A tryptophan sits on a helix among both charged and greasy neighbours in the target, a type VI secretion protein, and the binder is an antibody Fv. Every structure and every effect on binding described here is predicted by computer, and none is measured.

The target sequence: MVDKDILKKRLEAANFISNNGRVLRTINVLRYKYSELKSVESVVAMDGVEKWEFLDCVNYLTEERYIRLRDIATKNEVLELSQDVNYRNLEAKLTSKGIKLLARGIIDDMVEV

The starting Fv: VH: EVQLLESGGGLVQPGGSLRLSCAVSGISLRYLDMNWVRQAPGKGLEWIGIILKDGSTNYATWAKGRFTISRDNSKNTVYLQMNSLRAEDTAVYYCARQYIFLKQTAFMPLWGQGTLVTVSS VL: DIQMTQSPSSVSASVGDRVTITCQSSPSISSNLFSWYQQKPGKAPKLLIYEASTLRSGVPSRFSGSGSGTDFTLTISSLQPEDFATYYCGGTDSSTGRTTFGGGTKVEIK

Predicted structure:
Amino acid sequence: MVDKDILKKRLEAANFISNNGRVLRTINVLRYKYSELKSVESVVAMDGVEKWEFLDCVNYLTEERYIRLRDIATKNEVLELSQDVNYRNLEAKLTSKGIKLLARGIIDDMVEV
Amino acid sequence: EVQLLESGGGLVQPGGSLRLSCAVSGISLRYLDMNWVRQAPGKGLEWIGIILKDGSTNYATWAKGRFTISRDNSKNTVYLQMNSLRAEDTAVYYCARQYIFLKQTAFMPLWGQGTLVTVSS
Amino acid sequence: DIQMTQSPSSVSASVGDRVTITCQSSPSISSNLFSWYQQKPGKAPKLLIYEASTLRSGVPSRFSGSGSGTDFTLTISSLQPEDFATYYCGGTDSSTGRTTFGGGTKVEIK
């Protein structure tokens, strides 16, 4: 039996590994299409993922090339989050590497699939 | 669960040295920037320094030369080496994760429990 | 170096009171680099508000942050017994990671 207070603390704790999985799986709903980052954020926020946690995950998943980013309006690829780009103007799509990760064809201990 | 746990505190004589550890669990340290912050009994929070994920460090002016922050990513641990200790170094020492995003936003979302260092003859 | 001047150093208030704590930075600091922390006796500090006004998940709505530039404010709209704590502002130079805390404000329940 898990103590109610312990369960609350677990639900409130920052969890980079679990959050990476949540973000990646949310983008996977449309697998071969782009999802707007603000929409992905809204979905994971229902699980208690805060803005800073979401952006931490997007940065990691982009750096590891599990997702690719592009500008919604121009469709120009964005290789990384930057000060020059408002992330709410970006959309993300799984890469083949991201699909392999979700299928357990590769392992990343920083992502809970 | 990402957790930070400080250890290595205790009683030390003036002029002595002590090395504190901050063990990180639930995430690889290589992705983290880490602060050390201290608090003397009944006093406020005092920033000591930071070690960035690339290994570079910055220190408060008063700490430079006496305190050294290091990291061992293979042991998932950050260290604070304290030398030439004085009575005024008596404090609880915390490690804290620094969140930094694109040089635009920064805060400390995760803190350890702290470890007490007492410098007394 | 950023300097944070926090006031008051302490406040004694009753349950239900509105409590206001201020910090002044020198030089001016981006709101995105400014945070408030709560510390209860015998515990580590906890992030309360980040980016000057954004509440950390799980923080009650009676807490609010405001301000920009040099002047920042933490408000507790209706003080509760569990709000007995010391509050610290903090500001970070994001290029170096150097952080400065205010001197703290001890909130005591009358």

Binder residues are marked VH or VL and numbered sequentially along each chain; unmarked residues are the target's. Each variant is built on, and compared with, the best design so far, called the template. The first template is the starting Fv, which has no reliable modelled position on the target.

Do VH F107Y and VL S57L cost us anything in predicted binding?

Result: Yes, predicted binding drops, and both changes are discarded. CDR-H3 gains a hydroxyl and CDR-L2 trades a small polar side chain for a greasy one. Neither design docks reliably, so contacts cannot explain the loss.

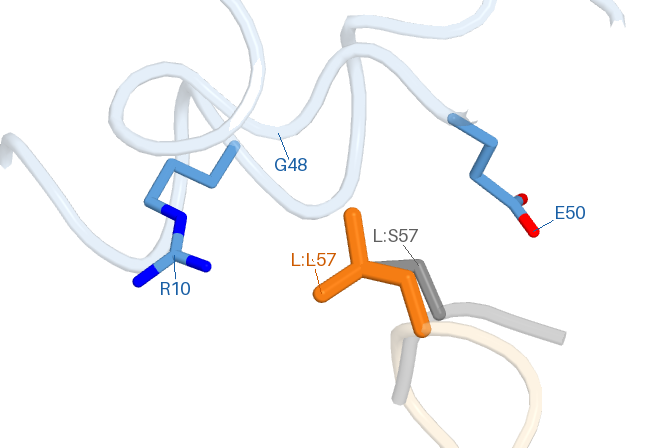
VL S57L near target Arg10, Gly48 and Glu50, with the old side chain gray, the new one orange and the target's residues blue. Only one of the repeated predictions is pictured each time, with dashes for its possible hydrogen bonds; the text goes by what most predictions agree on, which may be fewer bonds.

Sort VH F101Y with VH Q104T into one of three bins: predicted stronger binder, weaker binder, or no change.

Result: No real change is predicted, so the template stays. In this variant's CDR-H3, VH Tyr101 rests against Leu55 and Leu81, while VH Thr104 only grazes Gln83. The leucines seem able to accommodate a ring, though the pair brings no net gain.

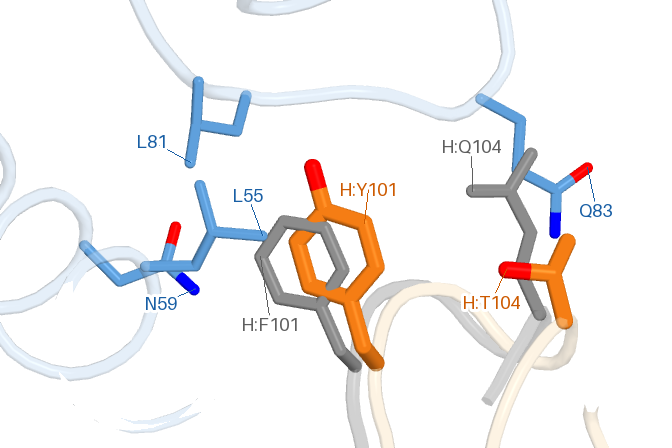
VH F101Y and VH Q104T with target Leu55, Asn59, Leu81 and Gln83.

Do VH R97H and VH L102S leave the target more firmly bound in the model than the template does?

Result: No, less firmly in the model, and neither is kept. CDR-H3 gives up a dependable positive charge and a hydrophobic side chain. With no trustworthy placement before or after, the cause stays open.

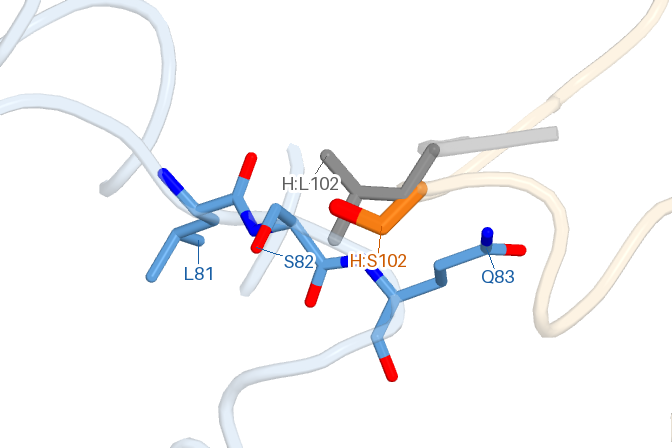
VH L102S near target Leu81, Ser82 and Gln83.

True or false: VH G26R with VH S28Y would boost predicted affinity.

Result: True, predicted affinity rises greatly, and this variant becomes the template. The Fv now settles into a defined position, with VH Arg26 lying against Ile17 and VH Tyr28 against Tyr60 and Met110. The small residues they replace in CDR-H1 offer little surface to bury, whereas arginine's long stem and tyrosine's ring can cover nonpolar groups. That plausibly anchors the loop, although the credit belongs to the pair.

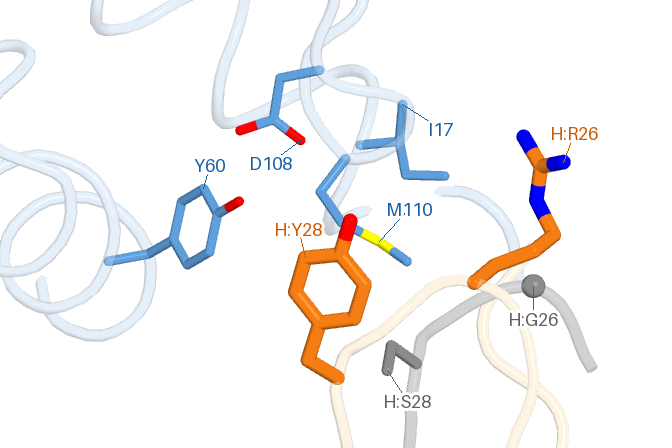
VH G26R and VH S28Y with target Ile17, Tyr60, Asp108 and Met110.

True or false: the variant with VH Y99F and VH L102N is predicted to bind less tightly than the template.

Result: False; it is predicted to bind more tightly, and both changes carry forward. In CDR-H3, VH Tyr99 touches Trp52, while the more hydrophobic phenylalanine reaches Leu55 as well. VH Leu102 lies against Ser82 and Gln83, with a hydrogen bond from its backbone to Gln83. Asparagine stays against Gln83 and bonds instead to the backbone of Val85, as suits an amide beside a loop.

Elsewhere, VH Val2 gains a backbone-to-backbone hydrogen bond with Ala14, and VL Glu51 a salt bridge with Lys51. Any of these may contribute.

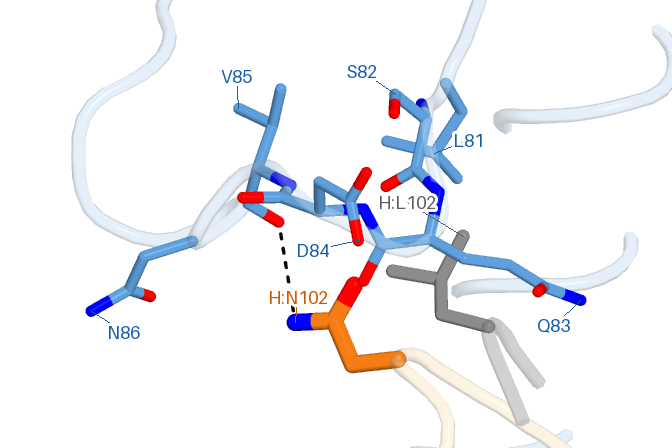
VH L102N beside the target stretch from Leu81 to Asn86.

Give me a call from the predictions on VH Y28F with VH R97V: keep, cut, or indifferent?

Result: Cut; predicted binding worsens sharply. In the template, VH Tyr28 meets Tyr60 and Met110, and VH Arg97 forms a salt bridge with Asp56. The variant cannot be placed reliably. Phenylalanine preserves the ring but valine cannot pair with an acid, so the lost charge is the likelier cause, though the missing hydroxyl may matter too.

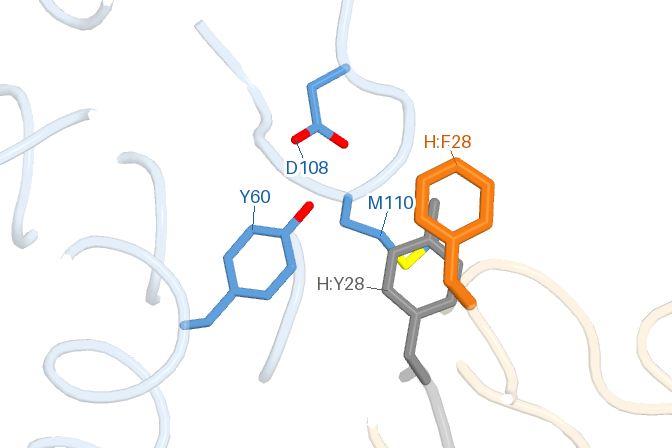
VH Y28F near target Tyr60, Asp108 and Met110.

Is there a predicted cost to making VH F101R and VH L110V in CDR-H3?

Result: Yes, the model loses binding, and the template stands. VH Phe101 nestles among Leu55, Leu81 and Tyr87. Arginine keeps only Leu81 of these and hydrogen-bonds to the backbone of Ser82 and Val85, while VH Asn102 gains a backbone bond with Gln83. At VH 110, leucine lies against Trp52, which the shorter valine scarcely reaches. The new polar bonds apparently fail to repay the lost hydrophobic contact.

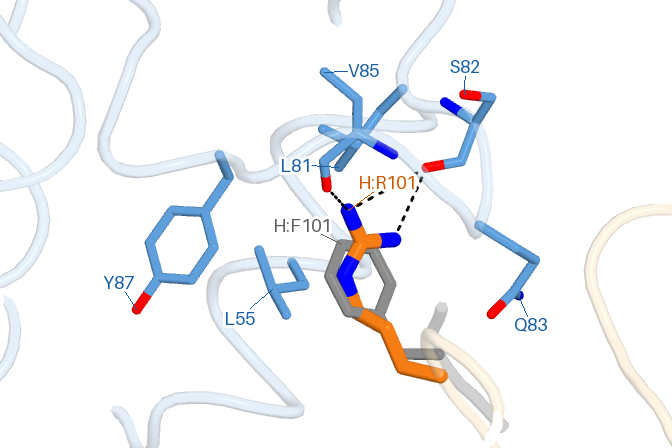
VH F101R with target Leu55, Leu81, Ser82, Val85 and Tyr87.

Where does the model put VL R56M with VL S57Y: stronger binder, weaker binder, or no change?

Result: A weaker binder by prediction, so both are dropped. In CDR-L2, VL Arg56 forms a salt bridge with Glu50, whereas neutral methionine just brushes Glu50 and Trp52. VL Tyr57 retains serine's contact and backbone hydrogen bond with Glu50 and adds Ile6 and Arg10. That extra surface probably cannot replace the charge pair.

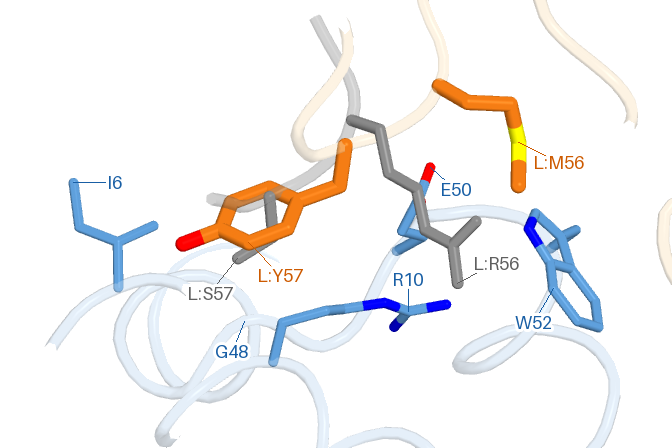
VL S57Y and VL R56M with target Ile6, Arg10, Glu50 and Trp52.

I'm curious whether VH R97L with VL E51K gives a firmer predicted hold on the target.

Result: No, the predicted hold is far weaker, and the template remains. The salt bridges from VH Arg97 to Asp56 and from VL Glu51 to Lys51 both lose their binder partner, and no dependable docking survives. Leucine offers the acid no countercharge, and the new lysine could repel Lys51. Either might be enough.

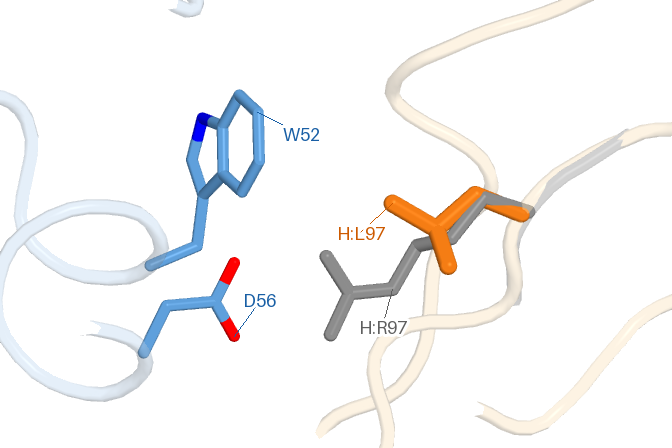
VH R97L near target Trp52 and Asp56, with the variant laid onto the earlier design's pose.

True or false: VH R26G with VH F101Q would raise computed affinity.

Result: False; computed affinity goes down, and neither stays. Restoring glycine at VH 26 gives up Ile17 for faint contact with Phe16 and Met110. VH Gln101 keeps Leu55 and Tyr87 but loses phenylalanine's contact with Leu81. VH Tyr31 picks up Asn59, yet thinner nonpolar contact at the two changed positions probably outweighs that. The Fv still docks, so VH Arg26 is not essential for placement.

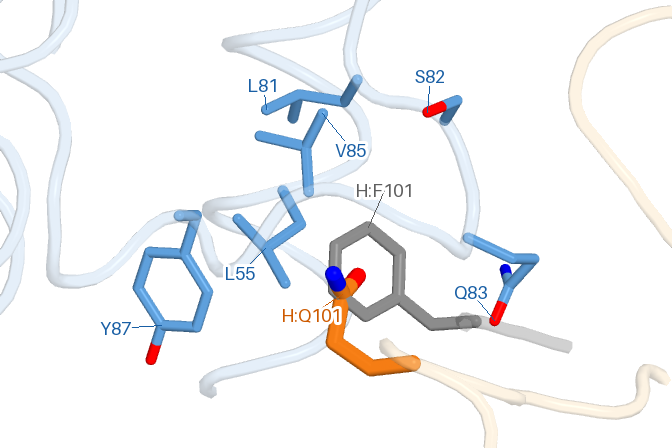
VH F101Q with target Leu55, Leu81, Val85 and Tyr87.

True or false: with VH Y28W and VL E51Q, the modelled Fv binds less tightly than the template.

Result: True, modelled binding is much looser, and the pair is rejected. Tryptophan at VH 28 meets Tyr60 and Met110 just as tyrosine does, but neutral VL Gln51 loses the salt bridge to Lys51 and finds no lasting partner. Hydrogen bonds from VH Val2 to Ala14 and VL Tyr50 to Glu50 also vanish. The lost charge or the bulkier ring may unsettle the wider interface.

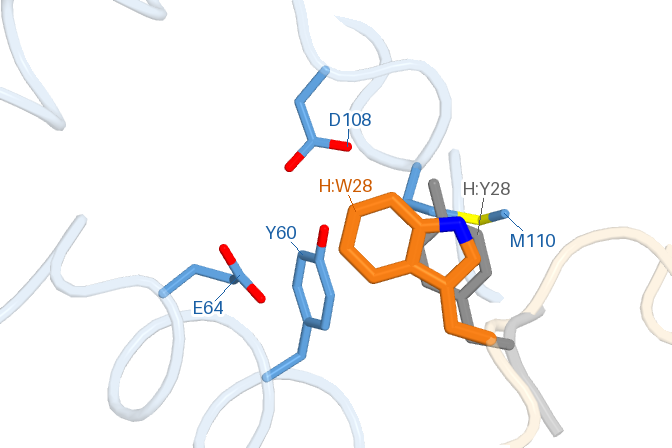
VH Y28W with target Tyr60, Glu64, Asp108 and Met110.

Going by the model, is VH Y31W with VH R97Y a keep, a cut, or indifferent?

Result: Cut; predicted binding falls steeply. In CDR-H1, VH Tyr31 lies against Tyr60 and Glu63 and hydrogen-bonds to Glu64. Tryptophan touches the same residues without that bond. VH Tyr97 reduces the Asp56 salt bridge to a hydrogen bond, and VH Tyr28 slips off Tyr60. Larger or additional rings seem poor substitutes for well-matched polar groups beside these acids.

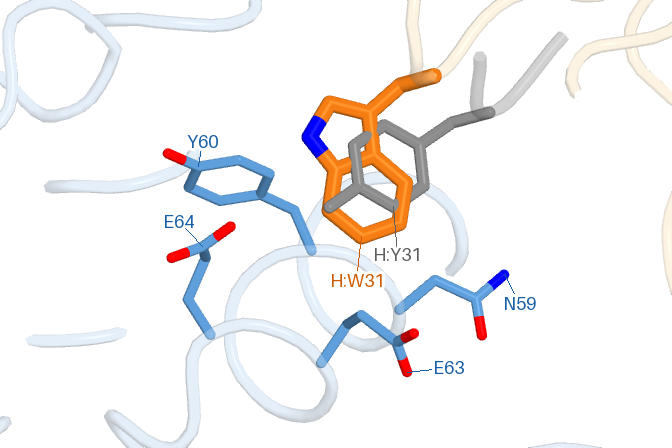
VH Y31W with target Asn59, Tyr60, Glu63 and Glu64.

Do VH K53H and VH F99R cost us any predicted binding?

Result: Yes, a great deal is lost in the prediction, and the template is unchanged. The variant has no reliable placement. VH Lys53, in CDR-H2, has no persistent target contact to lose, whereas VH Phe99 covers Trp52 and Leu55. Putting a charge on that hydrophobic patch is the more likely cause.

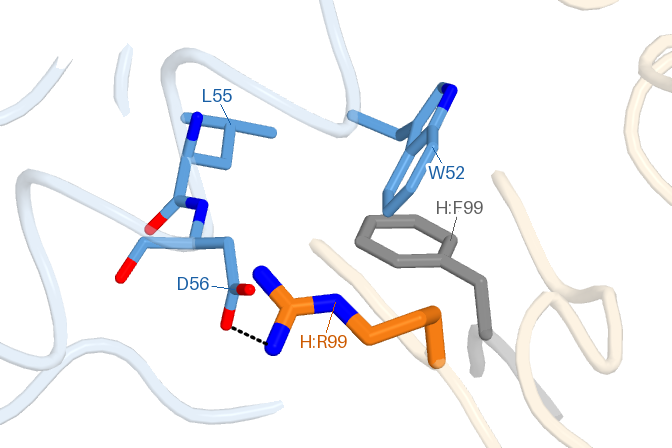
VH F99R near target Trp52, Leu55 and Asp56.

Choose a predicted bin for VH Y31S with VH F99A: stronger binder, weaker binder, or no change.

Result: A much weaker binder in the model, so neither carries forward. VH Ser31 hydrogen-bonds to Glu63 but gives up Tyr60 and Glu64, and VH Ala99 leaves Trp52 and Leu55 uncontacted by this position. The Fv shifts: VH Phe101 leaves Leu81 and touches Trp52, while VH Ile100 and VH Lys103 engage Gln83. The rearrangement apparently cannot make up for the missing rings.

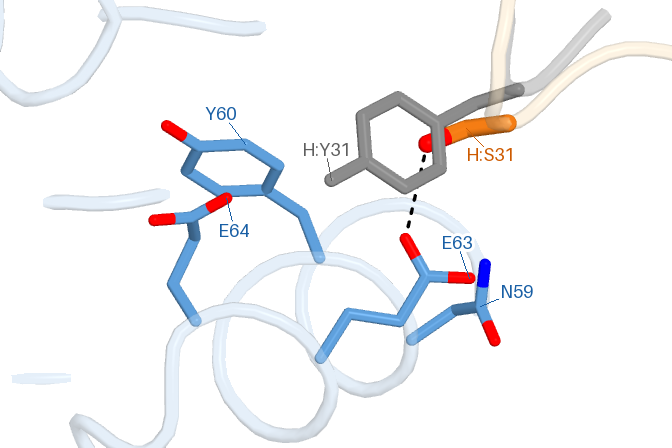
VH Y31S with target Asn59, Tyr60, Glu63 and Glu64.

Would you expect VH F101N with VL S57D to hold the target more firmly than the template does?

Result: No, far less firmly by prediction, and both are set aside. The model can no longer place the Fv with any certainty. Small, polar asparagine seems ill suited to replace VH Phe101 among Leu55, Leu81 and Tyr87. Aspartate puts a negative charge where VL Ser57 meets Glu50, so repulsion may add to the damage.

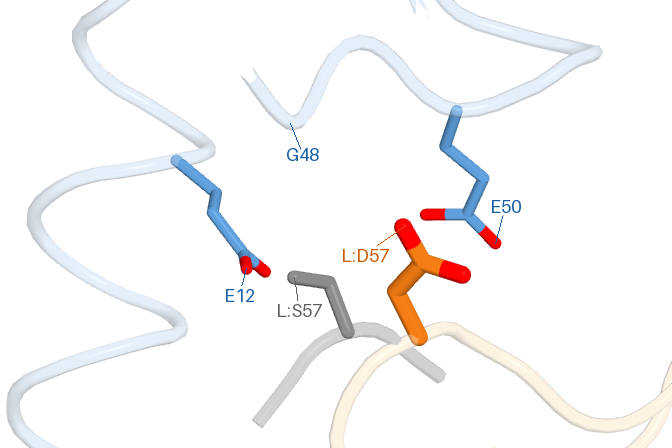
VL S57D near target Glu12, Gly48 and Glu50.

True or false: VH N102Q with VL S57G would lift predicted affinity.

Result: True, predicted affinity goes up, and this variant becomes the template. One carbon longer than asparagine, VH Gln102 keeps the Gln83 contact and the bond to the Val85 backbone, and now also touches Ser82 and bonds to its backbone. VL Gly57 gives up serine's close contact with Glu50 but preserves the backbone hydrogen bond, which needs no side chain. The amide's longer reach may explain the gain, though neither change is tested alone.

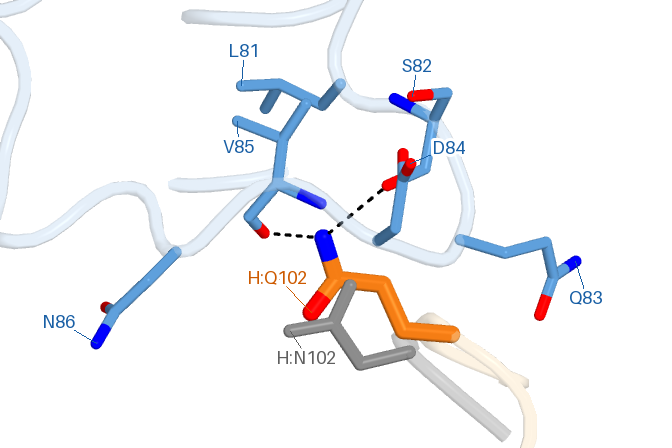
VH N102Q beside the target stretch from Leu81 to Asn86.

This last template is the best design overall, predicted to bind far better than the start and with a confidently modelled interface. It carries VH G26R, S28Y, Y99F and L102Q, together with VL S57G.

Its sequence: VH: EVQLLESGGGLVQPGGSLRLSCAVSRIYLRYLDMNWVRQAPGKGLEWIGIILKDGSTNYATWAKGRFTISRDNSKNTVYLQMNSLRAEDTAVYYCARQFIFQKQTAFMPLWGQGTLVTVSS VL: DIQMTQSPSSVSASVGDRVTITCQSSPSISSNLFSWYQQKPGKAPKLLIYEASTLRGGVPSRFSGSGSGTDFTLTISSLQPEDFATYYCGGTDSSTGRTTFGGGTKVEIK

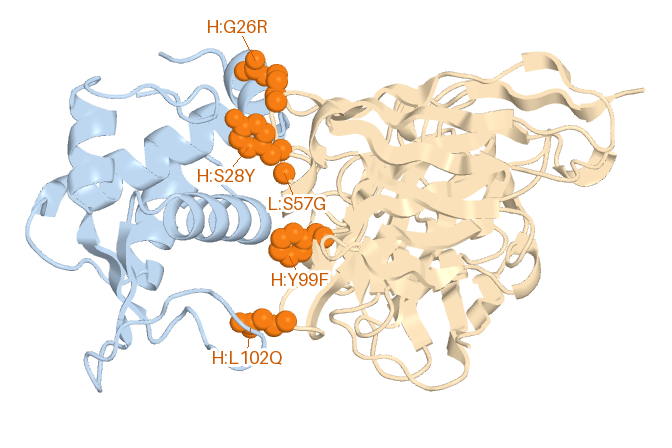
The whole final complex, with the target pale blue, the binder pale orange and the side chains that differ from the start as orange spheres.

Because the changes come in pairs, single-position preferences are inferences. The predictions favor hydrophobic cover for Trp52, Leu55 and Leu81, supplied by phenylalanines at VH 99 and 101, with VH Phe107, VH Pro109 and VL Tyr50 also around Trp52. In CDR-H1 they favor arginine at VH 26 against Ile17, tyrosine at VH 28 against Tyr60 and Met110, and tyrosine at VH 31, whose ring meets Tyr60 and which can also bond to Glu64.

Among polar contacts, they favor arginines at VH 97 and VL 56 opposite Asp56 and Glu50, an amide at VH 102 reaching the backbone of Ser82 and Val85, and a tiny residue at VL 57, where the backbone makes the bond. Glutamate at VL 51 also looks worth keeping, although its bridge to Lys51 is not among the final design's contacts. The predictions weigh against removing these charges, placing like charges beside Glu50 or Lys51, and swapping the rings at VH 99 and 101 for small, charged or amide side chains.